# Mutations in a minibinder against a Uma2 family endonuclease

The binder covered a largely nonpolar helical face, an exposed strand edge, and a neighboring patch of aromatic and acidic residues on its target, a Uma2 family endonuclease from Cyanophyceae (possibly a single domain of it). All structures and binding outcomes described here were predicted by computation, not measured.

Target sequence: MIATQQPSRFTPQEYLVWEEQQSLRYEYFDGEVFAMTYGTLPHADIALNIASILRGPLRGRCKVRNSDANVGITDEGPFVYPDVSITCDPSYYSGLSCASYNTIEYTCSGRWCNP

Starting 70-residue minibinder: MEEYLIKIDGHEIFVPSDDSEEFEERLEILRRNYPEISGSSERPKIEIIREEEIRPYEPYRPSKYRYRLR

Here is the predicted structure of the unmutated complex.
């Protein structure tokens, strides 16, 4: 095993293209990449309850999504999977996962692109 | 527009905020319903993080990450 300084960091675009090809989900913060794990069963239950409680009052005004939605805080990241995400901008209501190449080229709902 | 992450006892909710009244409404919904959401009578630990301060998950529960790739 060779112990070295941190390998070259992902750029935002390299990360998004790379993550699209993975079977796990990751989060990205300023070049650093973290492999996610599954939450406990109680954690999953509470996350669903949070989404459920928010969905009613926000119906018709915003979309409420579960942890499967990748959220880009800016075009350069962080790229995260919150337990719940809210978007109220209609331009972010439709779209596919931004897991395809050319993700940064398109304006997508919540960083999701439709190539 | 500014976006926030609300952390409630280790659960992360992404909330866009271009209107402080809407943000407060969402926060109040969570506060009011937290006992039902969690099944706990304890007061929730609530943290509000501005978008520029969002960092890798801090472990208030078992680590969210199984390893750091880079």
């Amino acid at each position: 095993m060779i112990a070295t300084q941190q390998p070259s960091r992902f750029t935002p675009q390299e990360y998004l293209v790379w993550e699209e090809q993975q079977s796990l989900r990751y989060e990205y913060f300023d070049g650093e990449v973290f492999a996610m794990t599954y939450g406990t069963l109680p954690h999953a239950d509470i996350a669903l309850n949070i989404a459920s409680i928010l969905r009613g009052p926000l119906r018709g005004r915003c979309k409420v999504r579960n942890s499967d939605a990748n959220v880009g805080i800016t075009d350069e990241g962080p790229f995260v999977y919150p337990d719940v995400s809210i978007t109220c901008d209609p331009s972010y209501y439709s779209g596919l996962s931004c897991a395809s190449y050319n993700t940064i080229e398109y304006t997508c709902s919540g960083r999701w692109c439709n190539p | 527009m500014e976006e926030y992450l609300i952390k409630i006892d280790g659960h992360e909710i992404f909330v866009p905020s271009d209107d402080s009244e809407e943000f407060e409404e969402r926060l109040e919904i969570l506060r009011r319903n937290y006992p039902e959401i969690s099944g706990s009578s304890e007061r929730p630990k609530i943290e509000i993080i501005r978008e520029e301060e969002i960092r890798p998950y801090e472990p208030y529960r078992p680590s969210k990450y199984r390893y750091r790739l880079r």

The binder's second strand paired with target D83, V84 and I86, while its first helix lay against target I50, I53, L54 and P57. Its second helix reached target F29, F34 and I73, and its C-terminal tail ran along target V33 to T37. Each mutant was made from, and compared with, the best design so far, called the working design.

## R61Y

R61Y, in the loop after the binder's second helix, had no appreciable predicted effect and was not kept. Neither arginine nor tyrosine made steady contact with the target. Binder Y65 and R66 lost packing on target A35, and R66 lost a hydrogen bond to the target M36 backbone, at no evident cost.

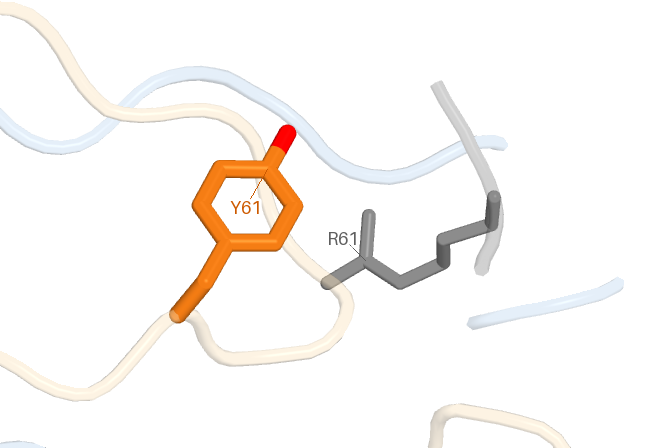
R61Y with the old binder laid onto the new pose, the old side chain gray and the new one orange; target residues, blue in the close-ups, are too distant to be drawn here. Throughout, dashed lines are the polar contacts of just the one model drawn; the discussion ignores those that don't recur across predictions.

## H11D + E58R + R70Q

This mutant was expected to be a weaker binder and was discarded. It could not be placed confidently on the target. Binder H11, in the second strand, had hydrogen-bonded to target H43 and packed against H43, I46, A47 and I50. R70, ending the tail, had contacted target F10 and the S8 backbone, while E58 in the second helix had no steady partner. A short, charged aspartate may suit the largely nonpolar site around H11 poorly, but no mutation was tested alone.

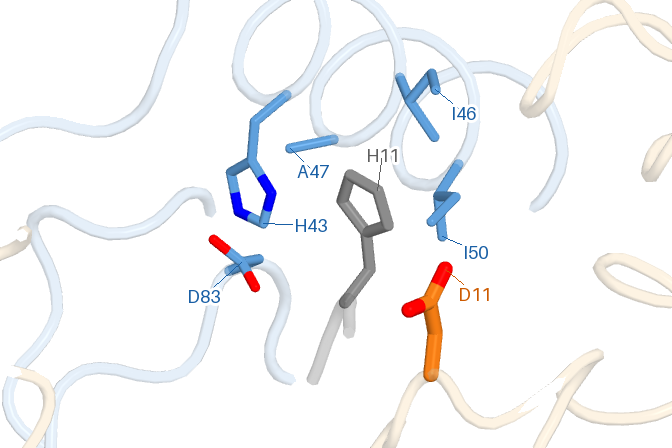
H11D laid onto the earlier design's pose, with target H43, I46, A47, I50 and D83.

## I13F

The predicted effect of I13F, in the binder's second strand, was strongly negative, and isoleucine was retained. It had packed between target I50 and V84, where helix meets strand. The mutant had no reliable pose, so its contacts are unknown, but a rigid aromatic ring was probably too large for this space.

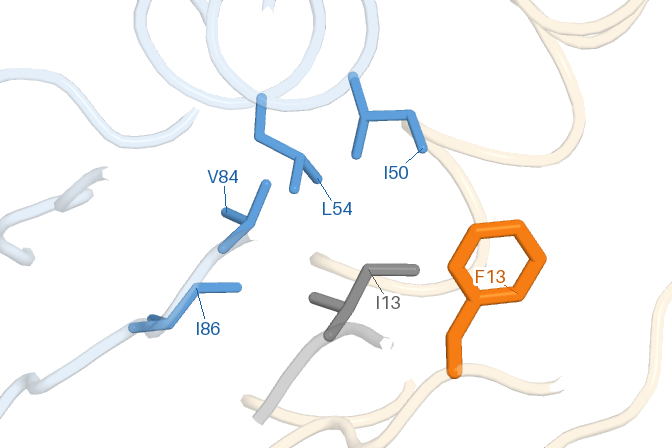
I13F laid onto the earlier design's pose, with target I50, L54, V84 and I86.

## P16I + S63P

Together, P16I + S63P had a negative predicted effect and were dropped. Binder P16 had rested on target I86 at the end of the second strand, and S63, in the tail, had only grazed target T37. No dependable pose emerged. Removing one proline and adding another could have disturbed the backbone at either site.

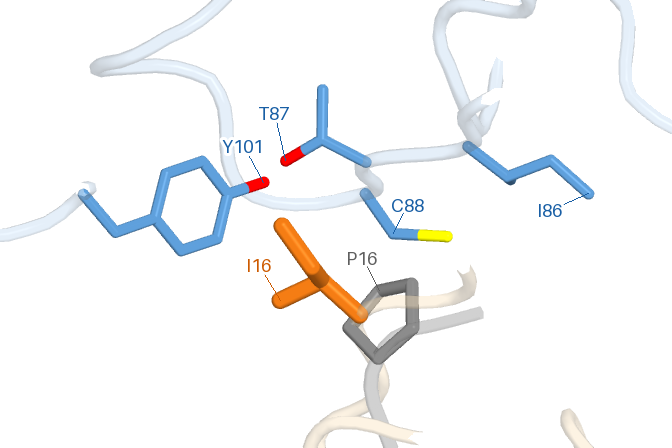
P16I, with target I86, T87, C88 and Y101.

## D18K + R55H + P59L

The triple mutant was expected to be a stronger binder and became the working design. In the binder's second helix, P59 had made no steady contact, whereas L59 packed against target F29. Position 55, in the same helix, only brushed F29 with either side chain, and loop position 18 remained free of steady contacts. Binder R66 gained packing on target T37 and lost its hydrogen bond to the M36 backbone. Leucine covering an aromatic ring is a plausible source of the gain, although it was not isolated.

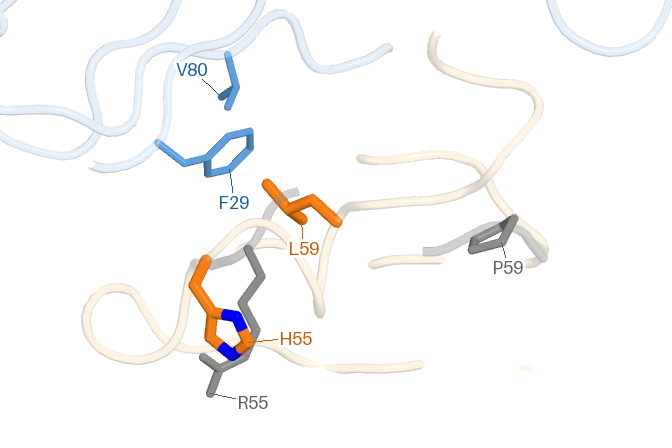
R55H + P59L, with target F29 and V80.

## P35K

For P35K, in the binder's first helix, the predicted effect was positive, and it was carried forward. Neither residue contacted the target steadily. Binder R26 ceased to lie near the like-charged target R61, but binder E25 lost its salt bridge to that arginine, and binder I37 lost packing on target N49. These changes do not clearly explain the gain; replacing proline may have eased the helix geometry.

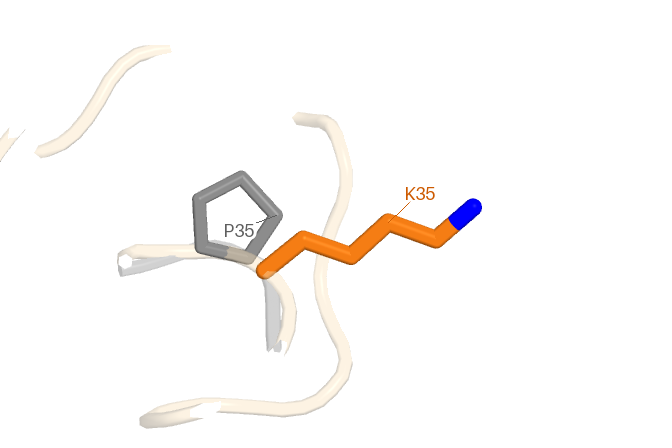
P35K, with no target residue near enough to be drawn.

## P44V

P44V, in a binder loop, was expected to give a much weaker binder and was rejected. The proline had no steady target contact, yet the mutant lacked a confident pose. The proline may have held the loop in a shape that supported the interface indirectly.

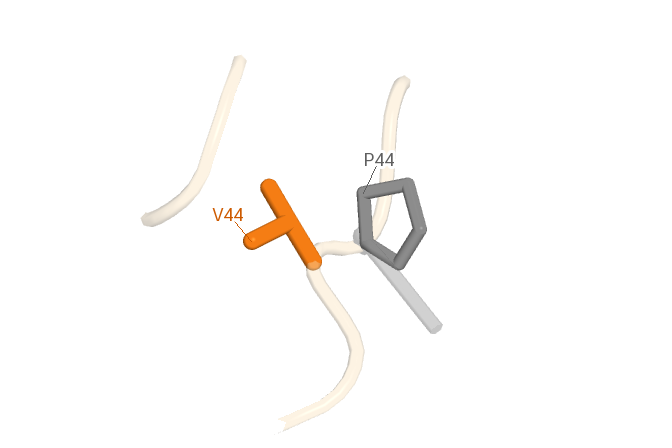
P44V, with no target residue close enough to show.

## F14Y

Adding a hydroxyl through F14Y, in the binder's second strand, had a negative predicted effect, so phenylalanine stayed. Tyrosine kept the packing against target V71, I73, P82 and S85 and the backbone bonds to V84 and I86. The pose shifted, however, bringing binder I54, Y57 and Y60 against target P78, F34 and F29, respectively. The polar hydroxyl may have been awkward in this mostly nonpolar pocket, and the added contacts did not compensate.

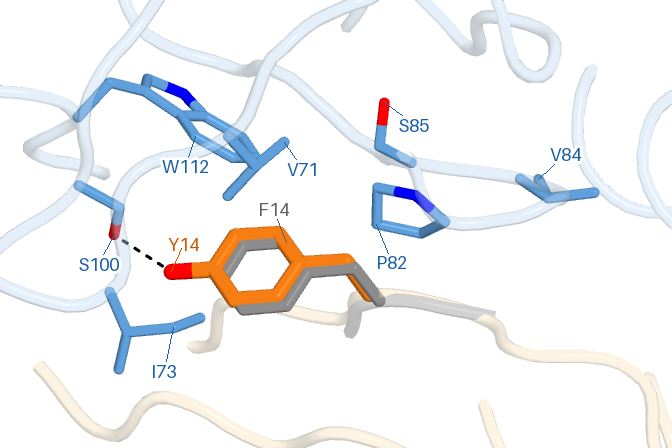
F14Y, with target V71, I73, P82, V84, S85, S100 and W112.

## E3Q + P44L + I49V

This combination had a strongly negative predicted effect and was set aside. Its placement on the target was uncertain. Binder E3, in the first strand, had made only glancing contact with target I73, and neither loop residue P44 nor I49 in the third strand had a steady partner. The outcome resembled that of P44V, making loss of the proline a likely, though unproven, cause.

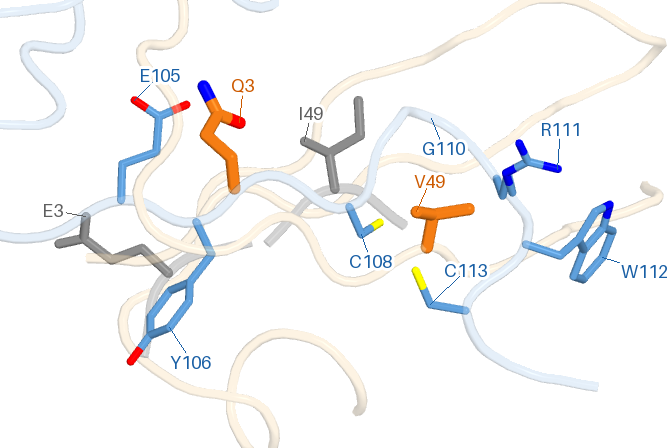
E3Q + I49V laid onto the earlier design's pose, with target E105, Y106, C108, G110, R111, W112 and C113.

## E24L

Predicted binding was essentially unchanged by E24L, in the binder's first helix, and the working design stayed as it was. Neither side chain engaged the target steadily, so the added nonpolar surface apparently had nothing to cover.

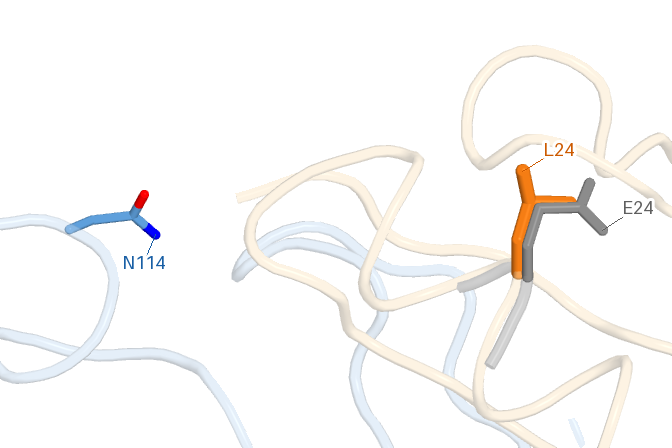
E24L, with target N114.

## E52Q

The E52Q mutant, altered in the loop before the binder's second helix, was expected to be a far weaker binder and was not adopted. Neither residue had a steady target contact, but the pose moved and the tail lost polar anchors. Binder K64 lost its salt bridge to target E27 and its backbone bond to T37, and binder Y65 lost its hydrogen bond to E27. How removing this charge caused the shift was unclear.

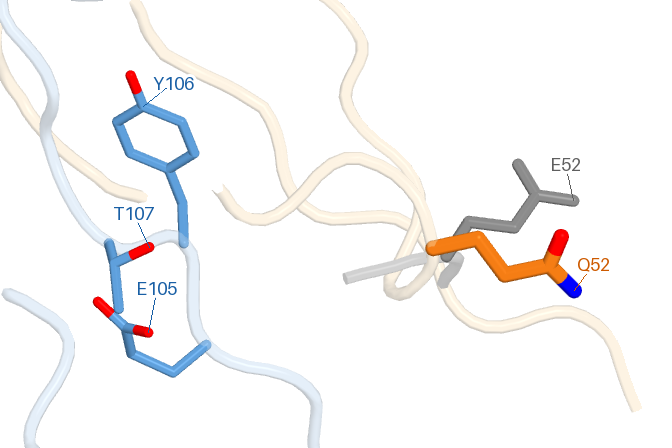
E52Q, with target E105, Y106 and T107.

## L30F + Y65Q

A large negative effect was predicted for L30F + Y65Q, and both were discarded. Binder L30, in the first helix, had packed on target L54. In the tail, Y65 had hydrogen-bonded to target E27 and lain against E27, F34, A35 and M36. The mutant yielded no trustworthy pose. Phenylalanine may have crowded the helix contact, or glutamine may have failed to replace the broad tyrosine ring.

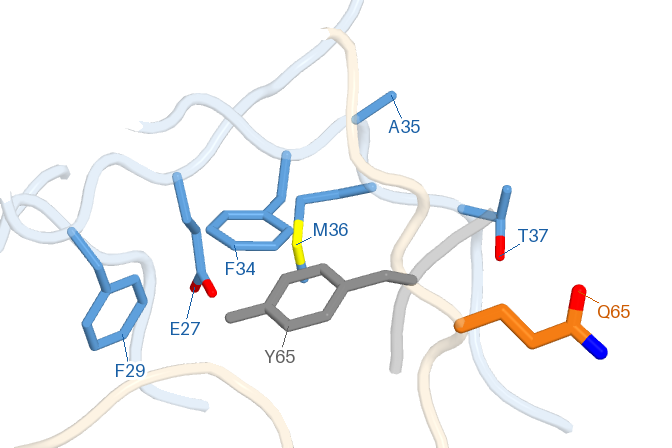
Y65Q, with target E27, F29, F34, A35, M36 and T37.

## R26I

R26I, in the binder's first helix, was expected to yield a stronger binder and joined the working design. Arginine had only skimmed target L58, C62, I86 and C88, whereas isoleucine packed on I86. Binder E22 and I29 gained packing on target C88 and I53, respectively, and binder E25 recovered its salt bridge with target R61. A compact nonpolar side chain probably suited this hydrophobic patch better than a long, charged one.

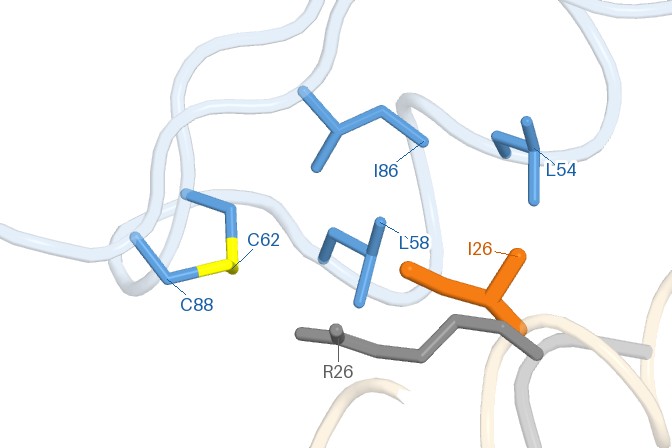
R26I, with target L54, L58, C62, I86 and C88.

## E3Q + E58L

The predicted effect of E3Q + E58L was positive, and both were kept. In the binder's second helix, L58 packed against target F29, I73 and V80, where glutamate had made no steady contact. In the first strand, Q3 turned a marginal contact into a hydrogen bond with the target I73 backbone.

Binder H55 also gained a hydrogen bond to target D30 and packing on P78, and binder R61 formed a salt bridge with target E27. Binder E12, P16 and P56 lost packing on target P82, I86 and F29, respectively. Both the nonpolar leucine and the amide hydrogen-bond donor may have helped. The result also suggested that E3Q was not the main liability in E3Q + P44L + I49V.

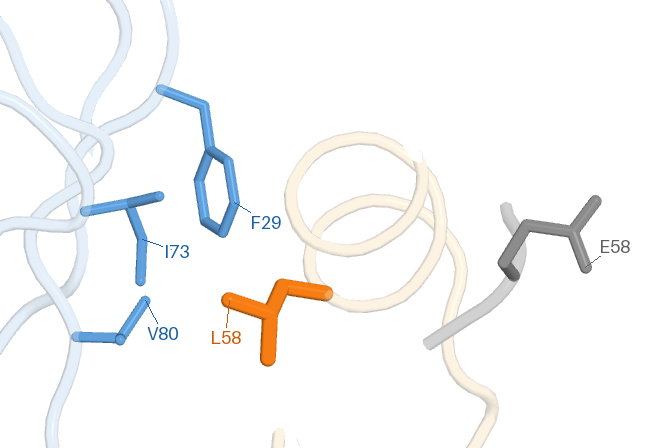
E58L with the old binder laid onto the new pose, beside target F29, I73 and V80.

## H11I + F14L + P62R

These mutations were expected to make a weaker binder and were not retained. In the binder's second strand, I11 preserved the histidine's packing but could not form its hydrogen bonds to target H43. L14 kept the backbone pairing and most of the packing, but no longer reached target S85. In the tail, R62 packed on target F29 and F34 and formed a salt bridge with E32, where proline had no steady contact.

Binder K18 and E36 gained contacts with target D89 and N49, respectively, while binder H55 lost its bond to target D30. The losses in the central strand may have outweighed the peripheral gains.

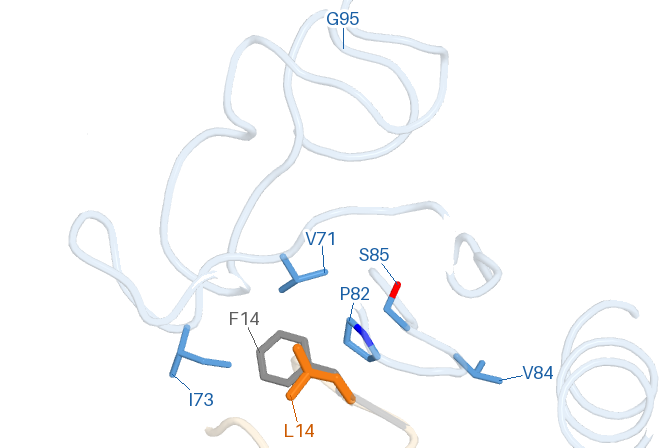
F14L, with target V71, I73, P82, V84, S85 and G95.

## E12A

E12A, in the binder's second strand, had a negative predicted effect and was left out. Alanine removed a like-charge encounter with target D83 and preserved the backbone bonds to D83 and V84. However, the pose shifted: binder H55 lost target D30 and P78, and binder L58 lost target F29. Binder H55 instead met target F34, and P56 met target E27 and F29. Glutamate may have helped maintain the binding geometry despite its apparent repulsion.

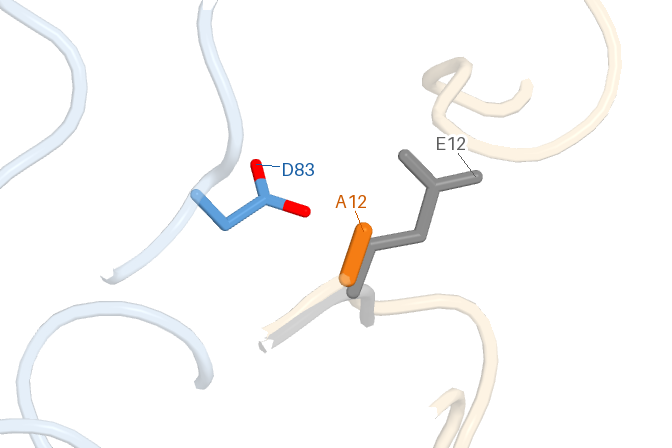
E12A, with target D83.

## Final design and target preferences

The best design overall carried E3Q + D18K + R26I + P35K + R55H + E58L + P59L. It had a confidently modelled interface and was expected to be a much stronger binder than the starting design.

Final sequence: MEQYLIKIDGHEIFVPSKDSEEFEEILEILRRNYKEISGSSERPKIEIIREEEIHPYLLYRPSKYRYRLR

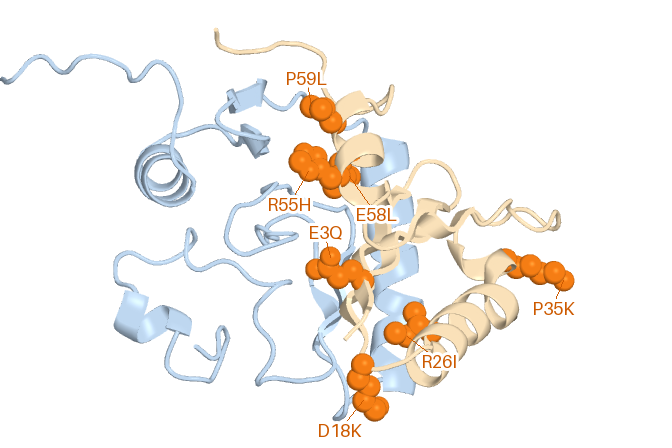
The final complex, with the target pale blue, the binder pale orange, and side chains that differ from the start as orange spheres.

The predictions favored a central binder strand paired with target D83, V84 and I86. Its preferred side chains were histidine at 11, bonding to target H43; isoleucine at 13, against target I50 and V84; and phenylalanine at 14, against target V71, I73 and P82. On either side, they favored aliphatic binder residues: I26, I29, L30 and I37 over the target's helical face and I86, and L58 and L59 around target F29. Polar contacts completed the interface, with binder Q3, E25, H55, R61 and R68 meeting the target I73 backbone, R61, D30, E27 and E32, respectively, and the tail pairing with target V33 and A35.

The predictions disfavored extra bulk at binder position 13, a hydroxyl at 14, and alanine at 12. Combinations that replaced binder H11, P16, or L30 and Y65 also fared poorly, though individual effects remained unresolved. Binder P44 and E52 appeared worth preserving even without steady target contacts.